User: The target is a DUF4160 domain-containing protein from Sphingomonas, and the binder is a nanobody.
Target sequence: MPTVIIIDGIRIEIYTDDHPPPHFHVKAGGMRAKFDISTGELLQGSLDKRSMRKVRQWMRFNGDLLMQVWISSRPR
Starting nanobody, numbered straight along its chain: QVQLVESGGGLVQAGGSLRLSCAASGYTSGIYKMGWFRQAPGKEREGVAAMYWSSGSTLYADSVKGRFTISRDKGKNTVYLQMDSLKPEDTATYYCAALERIGDSLYLYHWGQGTQVTVSS

Here is the predicted structure of the unmutated complex.
């Protein structure tokens, strides 16, 4: 079961036991994308322009939260 | 539900100071992080300052480091933003934000209505 973060109609999901590098999934407006937590790079998929800007703005300030959730979602 | 009420905004000359307050009420036991975002006309909302509620650890946007200080009154579920050395580029609507952790796997942002800060040159 993923950890879910909801902001401004954007759904962010961080899955347990997912493959490196640390990343998160975004669902917005019926579109899906994956982002690298450390670099902010779009790894897969796409979002509409507004959702893309929202995600990038939010993740610049909240990268430490995303990484904390990624680390705590890892089995040993 | 968590409810957030901001106050303390206003008009101030460059170089001046303001102090914002945000009180959380309702279902506050799950607050994980509280802080401030801001949005200027024609721009996207950006993070300003935040505090992890349990540890008290703080973080700031680079543009406000050394000028803004976030603090809290944990007993009142209230966060404050002291804004010193204000610049015209700090002009924005400032929104209180609370990140609620629900159970193990859900984080939900709550937003205040916003308070206007206008810095005149």
């Amino acid at each position: 079961m993923p950890t879910v973060i909801i902001i401004d109609g954007i759904r962010i999901e961080i899955y347990t036991d997912d493959h490196p590098p640390p990343h998160f999934h975004v669902k917005a407006g019926g579109m899906r994308a994956k982002f690298d937590i450390s670099t902010g790079e779009l790894l897969q998929g796409s979002l509409d322009k507004r959702s893309m800007r929202k995600v990038r703005q939010w993740m610049r300030f909240n990268g430490d939260l995303l990484m904390q959730v990624w680390i705590s979602s890892r089995p040993r | 539900q968590v409810q957030l009420v901001e106050s303390g905004g206003g008009l101030v000359q460059a170089g001046g100071s303001l102090r914002l307050s945000c009180a959380a009420s309702g279902y506050t036991s799950g607050i994980y992080k509280m802080g401030w975002f801001r949005q200027a006309p024609g721009k996207e909302r950006e993070g300003v300052a935040a505090m992890y509620w349990s540890s008290g650890s703080t973080l700031y946007a680079d543009s406000v480091k050394g000028r803004f200080t976030i603090s809290r009154d944990k007993g009142k579920n209230t966060v404050y933003l002291q804004m010193d050395s204000l610049k015209p580029e700090d002009t924005a609507t400032y929104y209180c934000a609370a990140l609620e952790r629900i159970g193990d796997s859900l984080y939900l942002y709550h937003w205040g209505q916003g308070t206007q800060v206008t810095v005149s040159s």

Model: All the structures and binding outcomes we discuss are computed by a structure prediction model; no assay has measured any of them.

User: Trial 1 pairs a CDR2 change with a CDR3 change. Is A50L + Y107I a gain-of-affinity substitution?

Model: No, it is predicted to reduce affinity sharply, so the parent sequence stays as it was. In the parent, Ala50 packs against the target's Phe61. Tyr107 lies over the target's Thr3, Ile5, Leu65 and Val69, while its backbone hydrogen-bonds with the backbones of target Val4 and Ile6. With both changes, the model finds no placement it trusts, so there are no new contacts to read. Isoleucine lacks tyrosine's aromatic ring, which may matter here, but the pair can't be split.

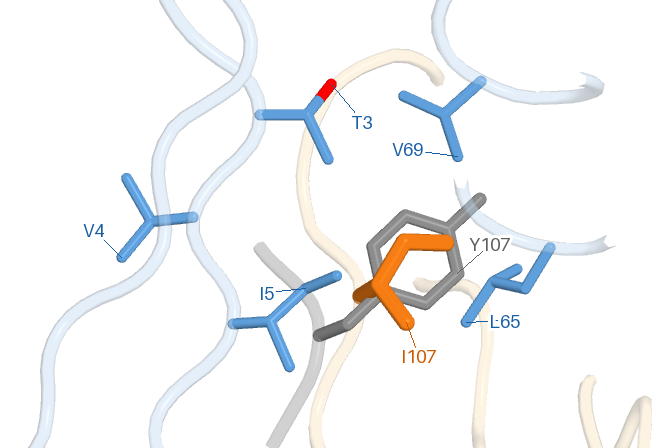
Y107I, with the old side chain in gray, the new one in orange and the target's Thr3, Val4, Ile5, Leu65 and Val69 in blue. Here and below, any dashes link polar atoms that lie close in one sampled model; the description keeps to bonds found in a majority of the models.

User: Trial 2 stays in CDR2. Tell me what L59K does to affinity for the target.

Model: The prediction is that it raises it, by a clear margin. Leu59 only packs on the target's Phe61. Lys59 keeps that packing, and its side chain adds a hydrogen bond to the backbone of Phe61 and a salt bridge with the target's Asp64. The binder's Tyr32 loses its packing on target Leu65. The likely reason for the gain is charge: lysine is positive and Asp64 is negative. Lys59 joins the parent sequence.

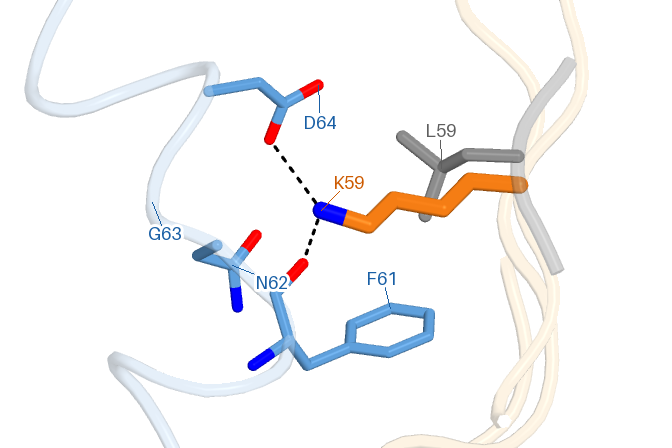
L59K beside the target's Phe61, Asn62, Gly63 and Asp64.

User: Trial 3 goes to CDR3. Would swapping the parent sequence for the L99D variant improve our hit?

Model: No, it's a predicted setback, of moderate size, and Leu99 stays. Leu99 makes only light contact with the target's Leu65, and Asp99 makes equally light contact with the target's Asn62. Elsewhere, the binder's Tyr109 loses hydrogen bonds to target Trp58 and Asn62, and Phe37 moves its packing from Trp58 to Phe61. Tyr107 does gain packing on Leu65. A negative charge is probably a poor replacement for a nonpolar side chain near Leu65.

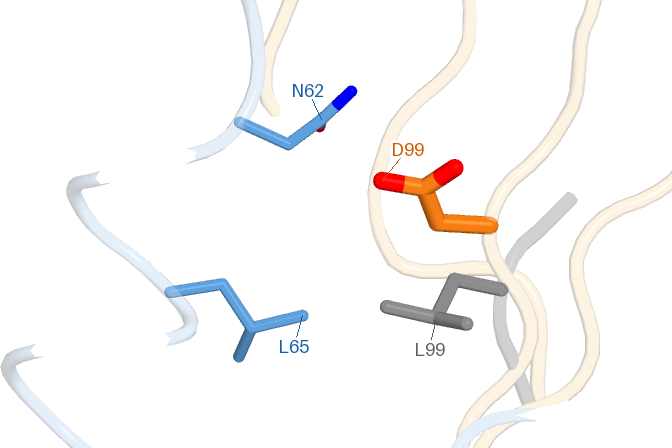
L99D with the target's Asn62 and Leu65.

User: Trial 4 changes two more CDR3 residues. Does S105H + L108Y leave binding unchanged?

Model: No, predicted binding goes up, and by a lot. Ser105 touches the target only through a backbone hydrogen bond with Val4. His105 keeps that bond, packs on the target's Met1 and hydrogen-bonds to Thr3. Tyr108 packs on target Ile6, as Leu108 did. The binder's Leu99 now packs firmly on Leu65, and Trp111 hydrogen-bonds to Asp8, although Tyr109 loses its hydrogen bonds to Trp58 and Asn62. The larger histidine probably helps by reaching more of the target, but the two changes were never tested apart. Both enter the parent sequence.

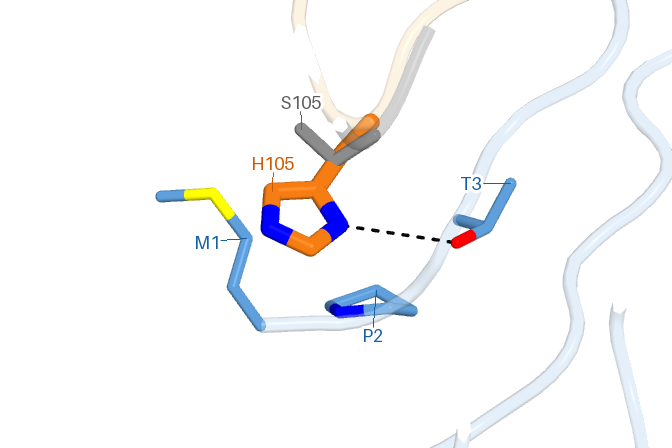
S105H with the target's Met1, Pro2 and Thr3.

User: Trial 5 returns to position 59. Is K59V a gain-of-affinity substitution?

Model: No, the model expects a large loss of affinity, so Lys59 stays. Val59 still packs on the target's Phe61, but the hydrogen bond to Phe61's backbone and the salt bridge with Asp64 are gone. The binder's Trp111 also loses its hydrogen bond to Asp8, while Tyr109 gains one to Asn62. As this is a single change, it suggests that packing alone is not enough here and that the positive charge matters.

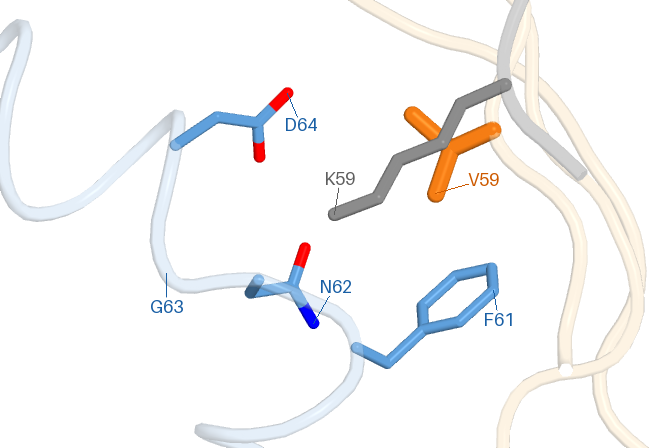
K59V beside the target's Phe61, Asn62, Gly63 and Asp64.

User: Trial 6 joins CDR2 and CDR3 again. Tell me what Y52V + Y107I does to affinity for the target.

Model: It is predicted to lower it severely, and the parent sequence is kept. Tyr52 hydrogen-bonds to the target's Asp64, and Tyr107 packs on Thr3 and Ile5 while its backbone pairs with Val4 and Ile6. The model can't settle the changed binder on the target, so what replaces those contacts is unknown. Valine can't form a side-chain hydrogen bond, which may be part of the problem, but the two effects remain tangled.

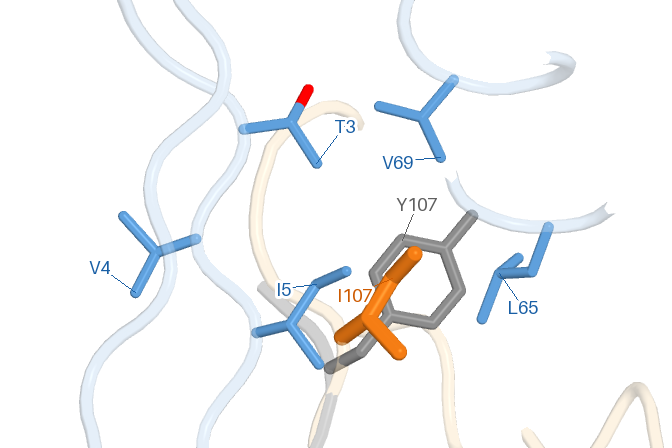
Y107I, from the pair with Y52V, near the target's Thr3, Val4, Ile5, Leu65 and Val69.

User: Trial 7 puts the first pair into the current parent sequence. Would swapping in A50L + Y107I improve our hit now?

Model: No, a large setback is predicted, so Ala50 and Tyr107 remain. Ala50 packs on the target's Phe61, and Tyr107 has the contacts just described. Again no trustworthy placement emerges. The improvements at 59, 105 and 108 don't rescue this pair. Leucine is much bulkier than alanine and may not fit against Phe61, though Ile107 could equally be to blame.

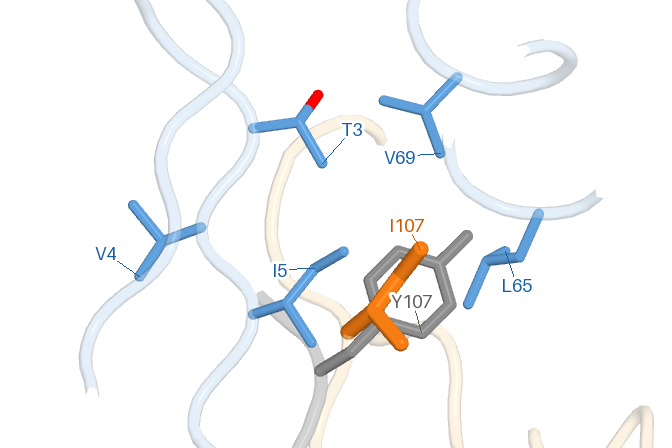
Y107I in the newer parent sequence, with the target's Thr3, Val4, Ile5, Leu65 and Val69.

User: Trial 8 shortens a CDR1 and a CDR3 side chain. Does Y32T + L99V leave binding unchanged?

Model: No, predicted binding goes down a long way, and neither change is kept. Tyr32 lightly touches the target's Leu65 and Gln68; Thr32 has no lasting contact. Val99 still packs on Leu65, as Leu99 does, and the binder's Tyr109 gains a hydrogen bond to Asn62. Both new side chains are smaller and probably cover less of the target, but the contacts lost look modest beside so large a drop.

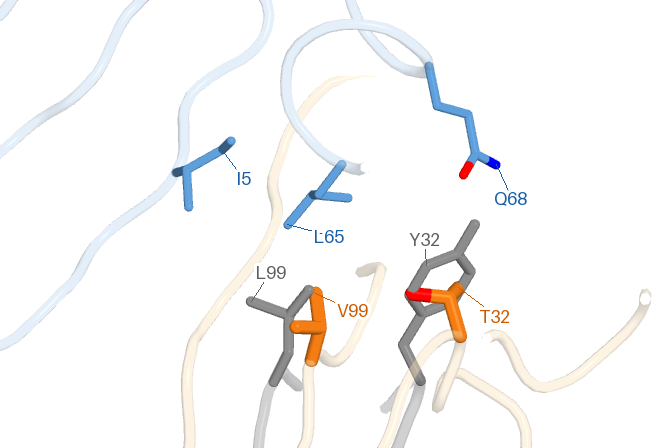
Y32T and L99V with the target's Ile5, Leu65 and Gln68.

User: Trial 9 tries milder swaps at two familiar positions. Is A50V + Y107F a gain-of-affinity substitution?

Model: No, affinity is predicted to fall steeply, and the parent sequence stands. Yet Val50 still packs on the target's Phe61, and Phe107 keeps all of Tyr107's contacts. The losses are elsewhere: the binder's Phe37 leaves Phe61, Leu99 leaves Leu65, and Trp111 drops its hydrogen bond to Asp8. Tyr32 regains Leu65, and Tyr109 gains a hydrogen bond to Asn62. Valine's extra bulk might disturb the fit, but the trial can't show which change is responsible.

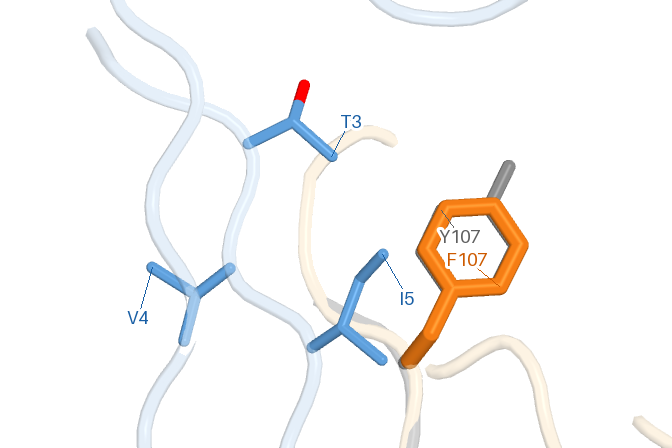
Y107F, from the pair with A50V, beside the target's Thr3, Val4 and Ile5.

User: Trial 10 is a single CDR3 change. Tell me what L99N does to affinity for the target.

Model: It is predicted to lower it greatly, so Leu99 stays. Leu99 packs on the target's Leu65. With Asn99, the model no longer commits to any placement. Asparagine is polar and presumably a weak partner for nonpolar Leu65, which agrees with the setback from aspartate.

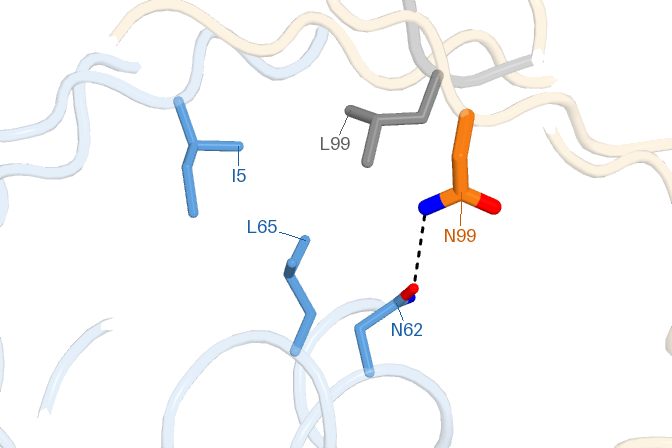
L99N with the target's Ile5, Asn62 and Leu65.

User: Trial 11 revisits 105 and 108. Would swapping the parent sequence for the H105D + Y108T variant improve our hit?

Model: No, the prediction is a major setback, and His105 and Tyr108 are retained. Asp105 keeps the backbone hydrogen bond with the target's Val4 but loses the packing on Met1 and the hydrogen bond to Thr3. Thr108 only grazes Ile6, where Tyr108 packs. Both replacements are smaller, so lost packing is the probable cause, with the shares unknown.

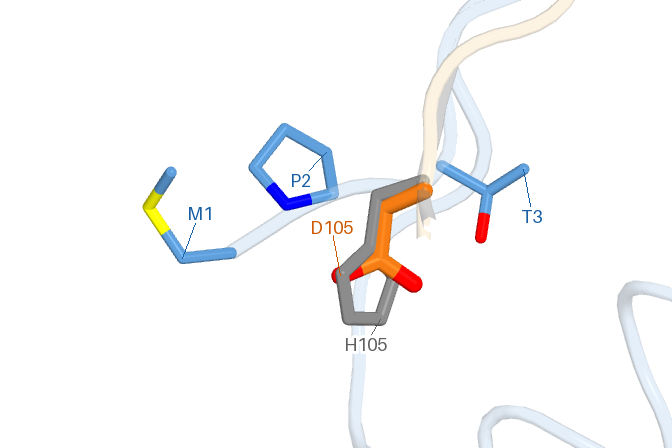
H105D with the target's Met1, Pro2 and Thr3.

User: Trial 12 puts a large aromatic at 99. Does L99W leave binding unchanged?

Model: No, binding is predicted to go down heavily, so Leu99 stays once more. The leucine's packing on the target's Leu65 is replaced by no reliable placement at all. Tryptophan is nonpolar enough for Leu65, so its size is the likelier problem.

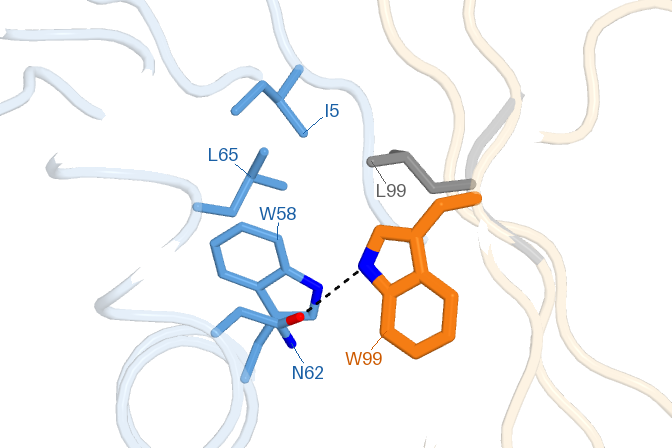
L99W with the target's Ile5, Trp58, Asn62 and Leu65.

User: Trial 13 changes two CDR3 residues. Is D104E + Y107F a gain-of-affinity substitution?

Model: Yes, affinity is predicted to improve clearly, and both changes join the parent sequence. Neither Asp104 nor Glu104 has a lasting contact with the target. Phe107 keeps the packing on Thr3 and Ile5 and the backbone bonds with Val4 and Ile6. The visible gain is elsewhere, a salt bridge from the binder's Glu44 to the target's Arg60. Phenylalanine lacks tyrosine's polar hydroxyl, which may suit nonpolar Ile5, but the contacts don't settle which change helps. Phe107 also appeared in the failed pair with Val50, so it is at least acceptable in this company.

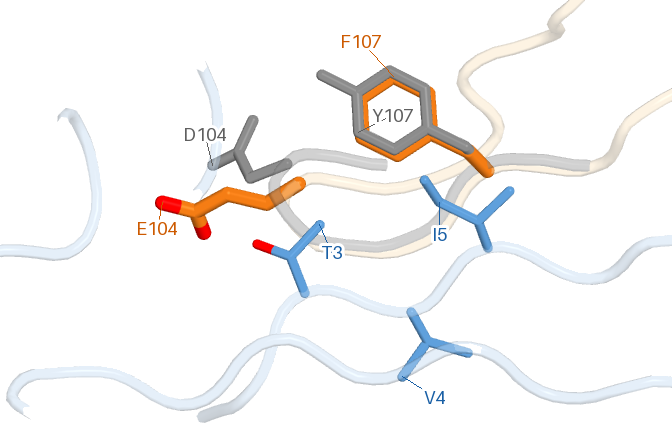
D104E and Y107F near the target's Thr3, Val4 and Ile5.

User: Trial 14 combines CDR2 and CDR3. Tell me what K59V + L106A does to affinity for the target.

Model: A large drop is predicted, so the parent sequence is unchanged. Val59 keeps only the packing on the target's Phe61, losing the hydrogen bond and the salt bridge with Asp64. Ala106 barely reaches Val4, on which Leu106 packs. The binder's Glu44 also switches its salt bridge from Arg60 to Arg53. K59V alone already brought a large predicted loss, so it probably contributes here; what L106A adds is unclear.

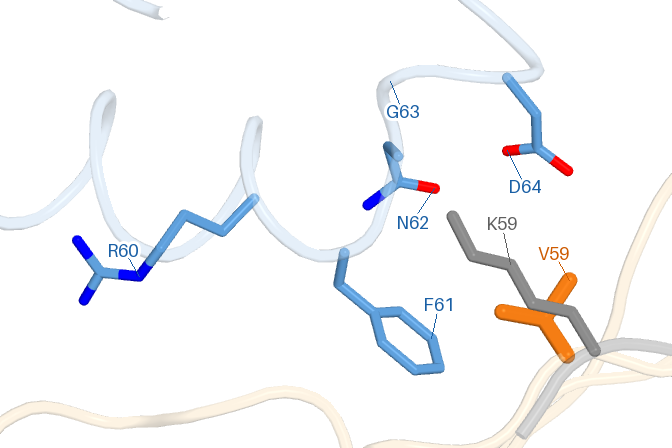
K59V, from the pair with L106A, beside the target's Arg60, Phe61, Asn62, Gly63 and Asp64.

User: Trial 15 tests another nonpolar residue at 59. Would swapping in K59M + Y109S improve our hit?

Model: No, a severe setback is predicted, and Lys59 and Tyr109 stay. Met59 packs on the target's Phe61 but, like Val59, lacks the hydrogen bond and salt bridge. Ser109 keeps the backbone pairing with Ile6, and its side chain adds a hydrogen bond to Ile6's backbone, but Tyr109's packing on Ile7 and Trp58 disappears. Losing lysine's charge and tyrosine's ring could each hurt; the pair doesn't separate them.

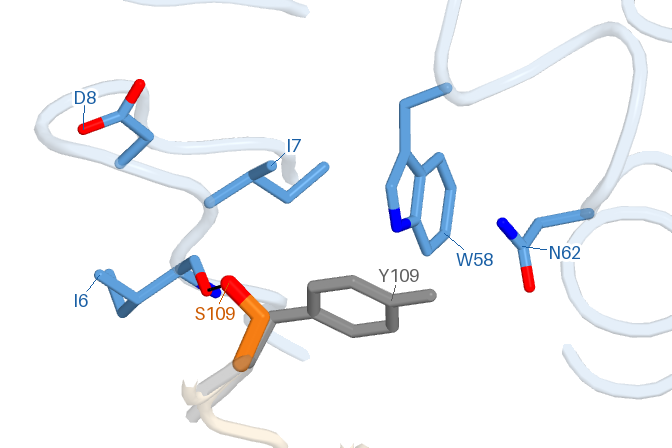
Y109S with the target's Ile6, Ile7, Asp8, Trp58 and Asn62.

User: Trial 16 changes 52 and 107. Does Y52W + F107S leave binding unchanged?

Model: No, predicted binding goes down dramatically, and the parent sequence stands. Tyr52 hydrogen-bonds to the target's Asp64, and Phe107 packs on Thr3 and Ile5. The model has no dependable placement for the changed binder. Serine is small and polar, so it probably can't replace phenylalanine's packing, though Trp52 may also do harm.

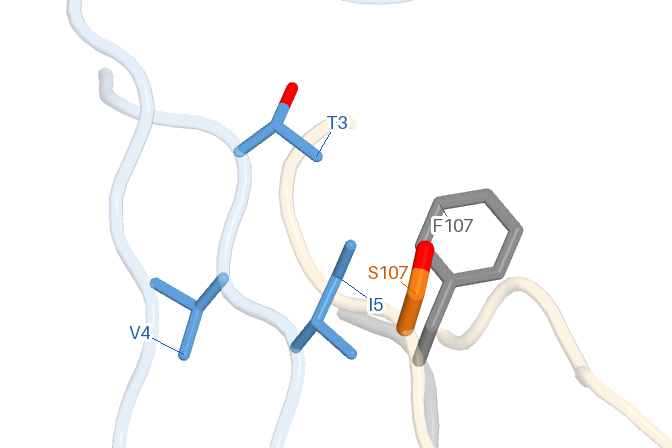
F107S with the target's Thr3, Val4 and Ile5.

User: No trials remain. Which design is best, and what does this target want from a binder?

Model: The best is the parent sequence from trial 13, which carries L59K, D104E, S105H, Y107F and L108Y and is predicted to bind far better than the starting nanobody.
Final sequence: QVQLVESGGGLVQAGGSLRLSCAASGYTSGIYKMGWFRQAPGKEREGVAAMYWSSGSTKYADSVKGRFTISRDKGKNTVYLQMDSLKPEDTATYYCAALERIGEHLFYYHWGQGTQVTVSS

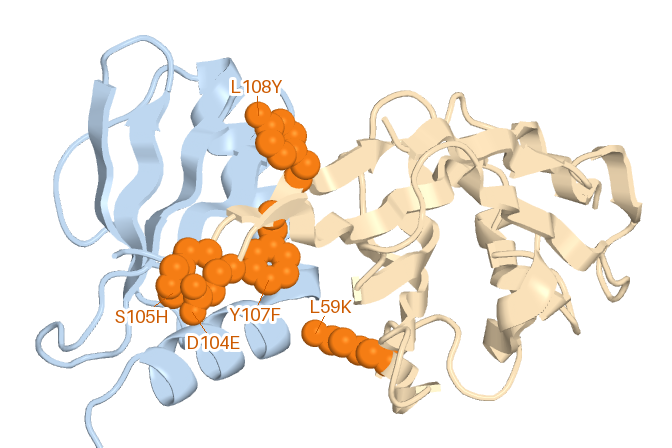
The whole final complex, with the target in pale blue, the binder in pale orange and the changed side chains as orange spheres.

For this target, the predictions favor a CDR3 that pairs its backbone with Val4 and Ile6 and packs side chains along the same strand. Position 107 favors an aromatic: tyrosine and phenylalanine both appear in good designs, while isoleucine and serine fail, though always alongside another change. His105 and Tyr108 arrived together in a large gain, so their separate worth is open. Tyr109 and Leu106 offer packing worth keeping, but their replacements were tested only in pairs.

Against the target's helix, position 59 favors lysine, which can pack on Phe61 and also pair with Asp64; nonpolar replacements keep only the packing. Position 99 favors leucine against Leu65: aspartate, asparagine and tryptophan each do worse alone, and valine does worse alongside Y32T. Keeping Ala50 small and Tyr52 in place looks prudent, though neither was tested alone. The things to avoid are polar or oversized residues at 99, and giving up the positive charge at 59.